# Designing a minibinder against cytochrome b562

The helical site on cytochrome b562 from Pasteurellaceae mixes greasy side chains with arginines, lysine and polar amides. A binder has to cover the nonpolar surface while accommodating the charges around it.

Target sequence: MKKLFTFIAVAITAISTFASSKESINLRDEMIIMAQRLNLANRADSVEEFQNSVAKFIDAAEKSKATVPPKWNGDTSQFSGYQQGLQKVIDIATEASELAKQNKLNEAKEKLIELPELRKMYHKLYK

Starting binder: SEDETEEEKERKQEELDRYREIVLELLDRGEYDEVERIIDEARERIGEEWVMELENLFLLYSLAQ

Every structure and binding outcome here is a computed prediction, plausible but unmeasured. Each trial modifies the incumbent, the best design so far. Swapped residues belong to the binder, and the partners they touch belong to the target.

## Trial 1: glycine 30 to glutamate, leucine 60 to phenylalanine, leucine 63 to methionine

Gly30 sits in a loop without a stable partner. On the binder's third helix, Leu60 touches Met31, Met34 and Ala35, and Leu63 touches Gly85 and Leu86.

The variant's predicted affinity increases, and it becomes the incumbent. Glu30 forms a salt bridge with Lys71, Phe60 reaches on to Leu38, Phe57 and Val89, and Met63 adds Tyr82, Val89 and Tyr122. Fuller nonpolar packing probably helps, though no swap is isolated.

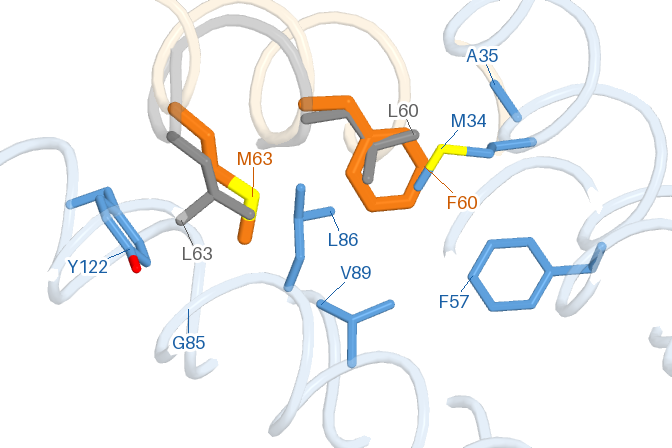
Leucine 60 to phenylalanine and leucine 63 to methionine near Met34, Phe57 and Leu86, with old side chains gray, new ones orange and target residues blue. These views use one predicted model apiece and draw its polar contacts as dashes; the text counts only contacts that most of the models share.

## Trial 2: glutamate 55 to phenylalanine, phenylalanine 60 to tryptophan

Glu55 grazes Pro116 and Arg119, while Phe60 fills the pocket running from Met31 to Val89.

The modelled effect on binding is strongly negative. Phe55 meets Tyr122 and Leu125, but Trp60 loses Leu38 and the binder shifts position. Either ring may be too bulky for the original fit.

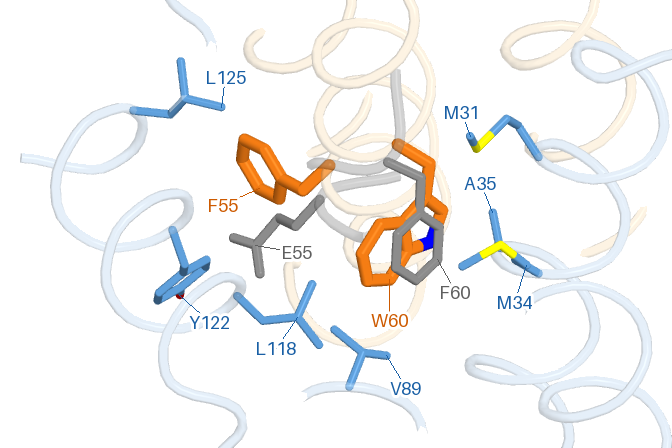
Phenylalanine 60 to tryptophan and glutamate 55 to phenylalanine, with target Met31, Val89 and Tyr122.

## Trial 3: leucine 24 to isoleucine, glutamate 30 to asparagine

Leu24, on the first helix, touches Arg28 and Ile32. Glu30 pairs with Lys71.

In summary, the prediction is neutral, and the incumbent stays. Ile24 keeps only Ile32, and Asn30 hydrogen-bonds to Lys71, which suggests that an uncharged partner can serve this lysine.

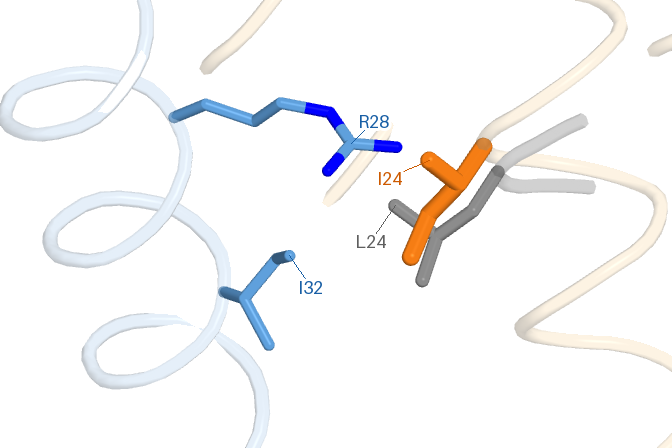
Leucine 24 to isoleucine beside target Arg28 and Ile32.

## Trial 4: glutamate 21 to aspartate, alanine 64 to glutamine

Glu21 has no lasting contact. Ala64, near the binder's end, rests against Met31 and Pro69.

With these swaps, the binder is expected to bind about as tightly. Asp21 stays free. Gln64 trades Met31 for Leu27 and makes a backbone hydrogen bond to Trp72, apparently an even exchange.

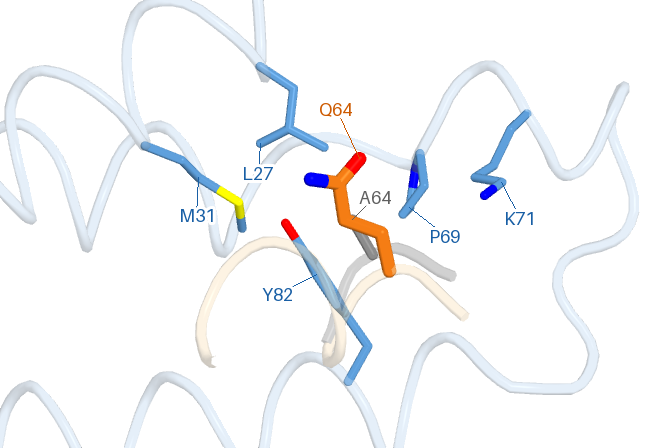
Alanine 64 to glutamine among target Leu27, Met31 and Pro69.

## Trial 5: tryptophan 50 to glutamine, alanine 64 to asparagine

Trp50 lies against Arg43, and Ala64 against Met31 and Pro69.

Computed affinity falls sharply. Gln50 only brushes Asn39 and Arg43. Asn64 touches Leu27, Pro69 and Tyr82 and gains a backbone bond to Trp72, while binder Gln65 loses its own. Aromatic rings pair well with arginine, so losing the ring is a plausible cause, though Asn64 may contribute.

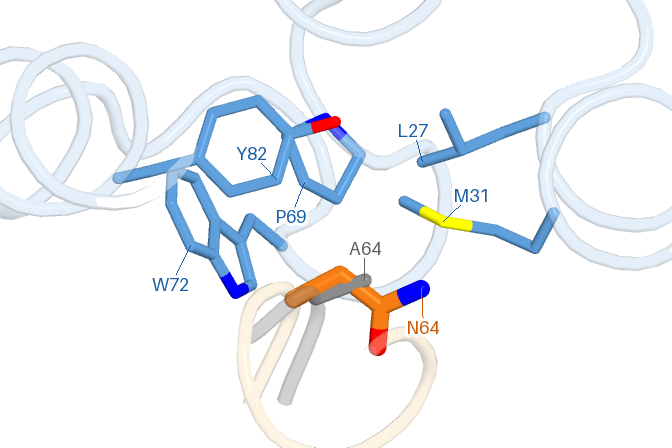
Alanine 64 to asparagine near target Pro69, Trp72 and Tyr82.

## Trial 6: phenylalanine 60 to isoleucine, methionine 63 to arginine

Phe60 occupies its pocket, and Met63 covers Tyr82, Gly85, Leu86, Val89 and Tyr122.

The predicted effect is severely negative. The binder cannot be placed reliably, so there are no new contacts to read. Isoleucine may underfill the pocket, and arginine would bring charge into a greasy patch.

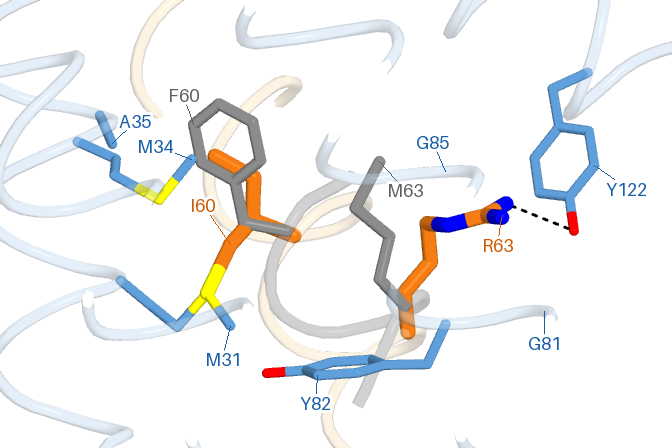
Methionine 63 to arginine and phenylalanine 60 to isoleucine, with target Met34, Tyr82 and Gly85.

## Trial 7: leucine 24 to glutamine, glutamate 53 to histidine

Leu24 touches Arg28 and Ile32. Glu53 lies along Ala35, Gln36 and Asn39, hydrogen-bonding to the last.

The computed result is a large setback. Gln24 retains Ile32, while His53 touches only Asn39, without the bond. Histidine may be a poor match for these amides, and glutamine for the nonpolar Ile32.

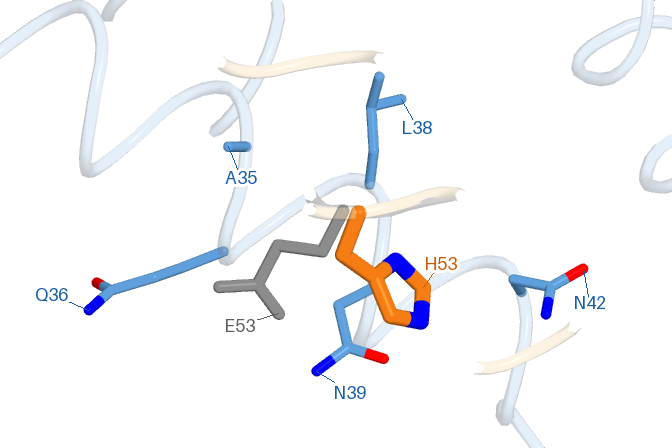
Glutamate 53 to histidine beside target Ala35, Gln36 and Asn39.

## Trial 8: glutamate 36 to threonine, phenylalanine 60 to valine

Glu36, on the second helix, forms a salt bridge with Arg119 and a hydrogen bond with His123. Phe60 reaches as deep as Phe57 and Val89.

The binder is expected to bind far less tightly. Thr36 loses both partners, Val60 keeps only Met31 and Met34, and binder Lys9 comes near the like-charged Arg43. Both the emptied pocket and the lost polar links probably matter.

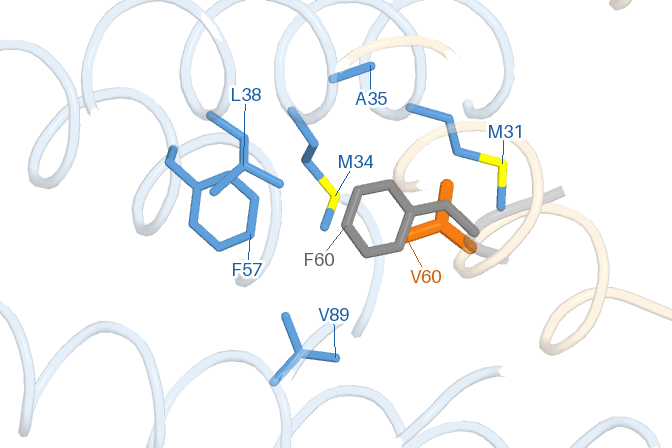
Phenylalanine 60 to valine, with target Met31, Met34, Phe57 and Val89.

## Trial 9: asparagine 56 to tryptophan, serine 62 to methionine

Asn56 touches Leu38, and Ser62 skims Tyr126.

Predicted affinity rises, making this the incumbent. Trp56 spreads across Ala35, Leu38, Asn39, Asn42, Leu115 and Pro116, and Met62 settles against Tyr126. The broad ring likely buries surface that asparagine leaves uncovered.

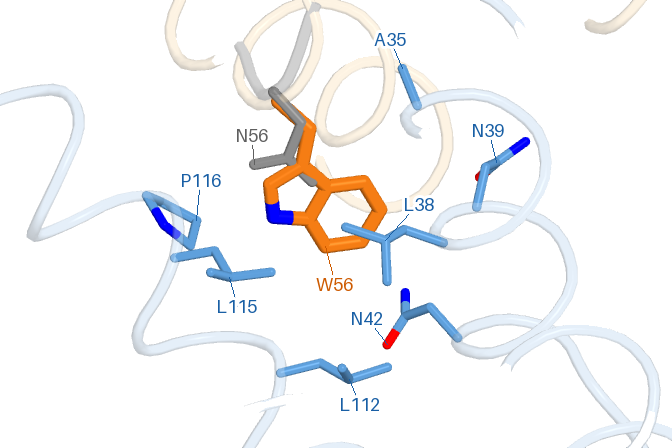
Asparagine 56 to tryptophan among target Leu38, Asn42 and Leu115.

## Trial 10: glutamate 49 to arginine, alanine 64 to glutamine

Glu49 forms a salt bridge with Arg43. Ala64 touches Met31 and Pro69.

The modelled effect is negative. Arg49 leaves Arg43 and hardly reaches Asn39 and Asn42, while Gln64 meets Leu27, Pro69 and Tyr82. Since Gln64 is tolerated in trial 4, repulsion between the arginines is the likelier cause.

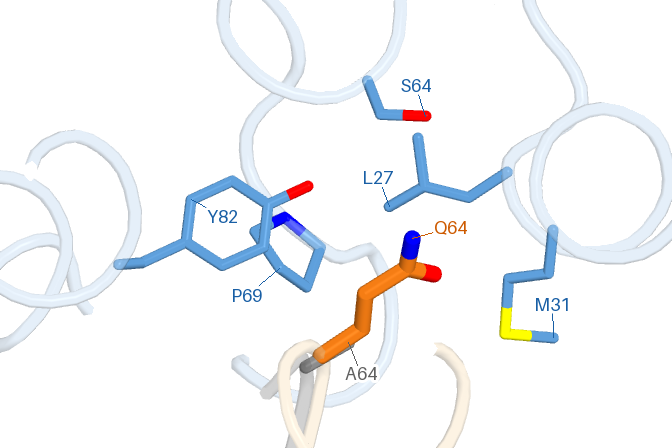
Alanine 64 to glutamine, with target Leu27, Pro69 and Tyr82.

## Trial 11: glutamate 49 to valine, tyrosine 61 to phenylalanine

Glu49 pairs with Arg43, and Tyr61 makes glancing contact with Met31.

The prediction is an improvement, and both swaps join the incumbent. Val49 stays against Arg43 without a salt bridge, so that bridge seems dispensable. Phe61 rests on Arg28 and Met31, perhaps sitting closer without the hydroxyl. Either swap could supply the gain.

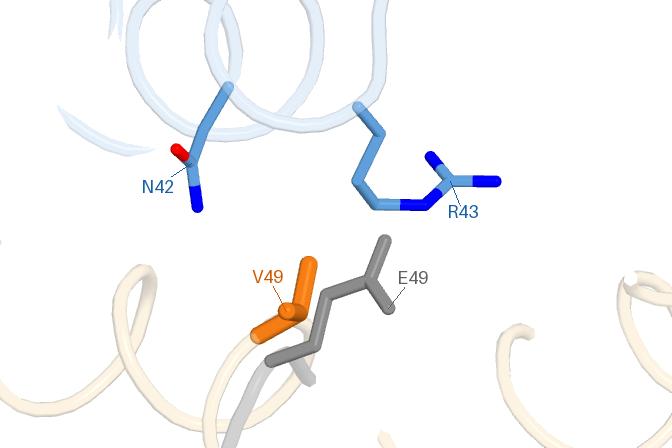
Glutamate 49 to valine near target Asn42 and Arg43.

## Trial 12: leucine 24 to arginine, alanine 64 to proline

Leu24 now touches just Ile32, and Ala64 still meets Met31 and Pro69.

The binder is expected to bind less tightly. Arg24 keeps Ile32, and Pro64 adds Tyr82 and a backbone bond to Trp72, so the contacts do not explain the loss. Proline may strain the helix, or Arg24 may sit badly near the target's Arg28.

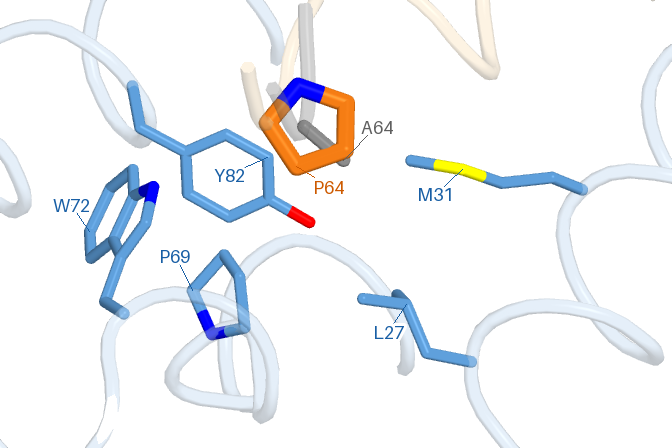
Alanine 64 to proline among target Met31, Pro69 and Trp72.

## Trial 13: isoleucine 22 to glutamate, methionine 62 to serine

Ile22 has no regular partner, and Met62 now leans on Leu125.

Computed affinity is maintained, and the incumbent stays. Glu22 is also unengaged, and Ser62 only grazes Arg119 and Tyr126. That serine can return without evident cost points to Trp56 as the main contributor in trial 9.

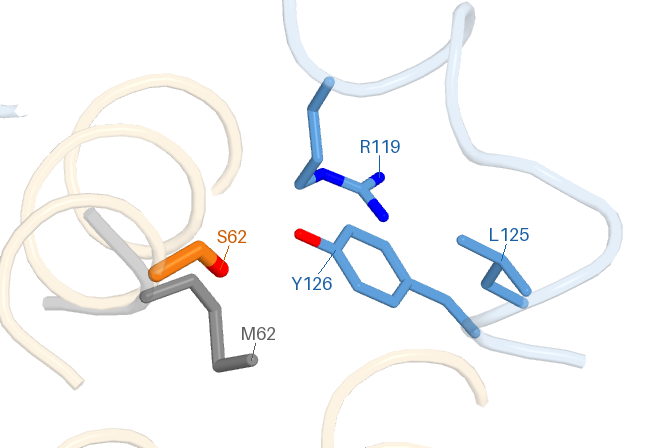
Methionine 62 to serine near target Arg119, Leu125 and Tyr126.

## Trial 14: tryptophan 50 to tyrosine, leucine 59 to tyrosine

Trp50 covers Arg43, and Leu59 touches Leu118 and Tyr122.

The predicted effect is neutral. Tyr50 keeps Arg43, and Tyr59 moves to Met121. Asn39 bonds to the backbone of binder Val49 instead of Glu53, and binder Gln13 bonds to Arg43. These exchanges seem to balance.

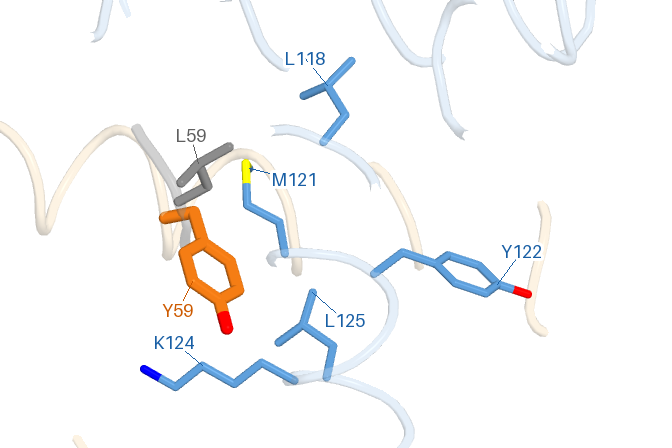
Leucine 59 to tyrosine beside target Leu118, Met121 and Tyr122.

## Trial 15: glutamate 2 to serine, glutamate 6 to proline, tryptophan 50 to phenylalanine

Glu2 and Glu6 have no persistent contacts, while Trp50 lies on Arg43.

The computed change is neutral. Ser2 and Pro6 stay uninvolved, Phe50 holds Arg43, and binder Gln13 again bonds to that arginine. A smaller aromatic ring appears sufficient.

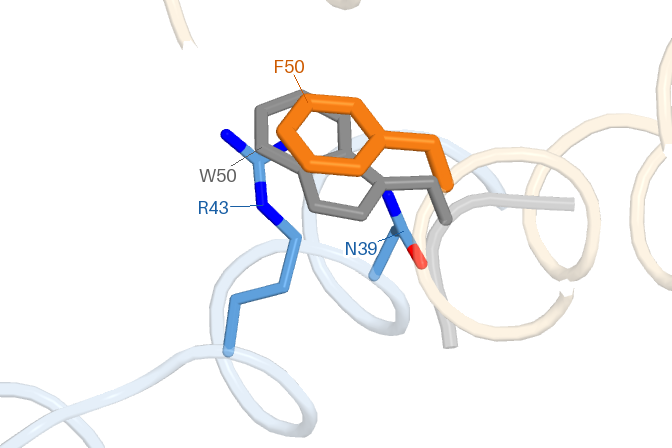
Tryptophan 50 to phenylalanine by target Asn39 and Arg43.

## Trial 16: aspartate 33 to glutamine, phenylalanine 58 to tyrosine

Neither Asp33 nor Phe58 holds a consistent contact in the incumbent.

The binder is expected to bind about as tightly. Gln33 remains free, and Tyr58 reaches Tyr122, probably too peripheral a contact to matter.

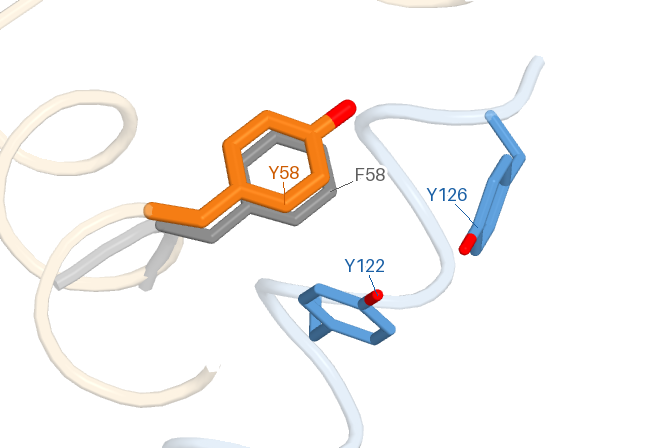
Phenylalanine 58 to tyrosine near target Tyr122 and Tyr126.

## The resulting design

The best design comes from trial 11 and carries Glu30, Val49, Trp56, Phe60, Phe61, Met62 and Met63. Its predicted binding is far better than the starting binder's, and its interface is modelled with confidence.

Final binder: SEDETEEEKERKQEELDRYREIVLELLDREEYDEVERIIDEARERIGEVWVMELEWLFLFFMMAQ

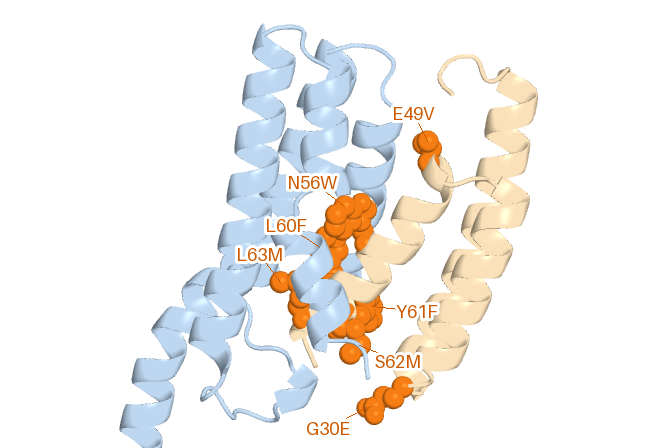
The whole final complex, with the target pale blue, the binder pale orange and side chains that differ from the start as orange spheres.

## What this target wants

The predictions favor a nonpolar face on the binder's third helix: phenylalanine at 60 in the pocket lined by Met34, Phe57 and Val89, tryptophan at 56 over Ala35 and Leu38, methionine at 63 against Gly85 and Leu86, and phenylalanine at 61 on Met31. Around that core, they favor an aromatic ring at 50 and valine at 49 against Arg43, glutamate at 53 facing Asn39, leucine or isoleucine at 24 on Ile32, and glutamate or asparagine at 30 for Lys71. Positions 58, 59 and 62 look more forgiving.

The modelled losses, all from combined swaps, argue against shrinking or enlarging Phe60, removing the ring at 50, replacing Glu36 or Glu53, putting asparagine or proline at 64, or placing arginine at 24, 49 or 63.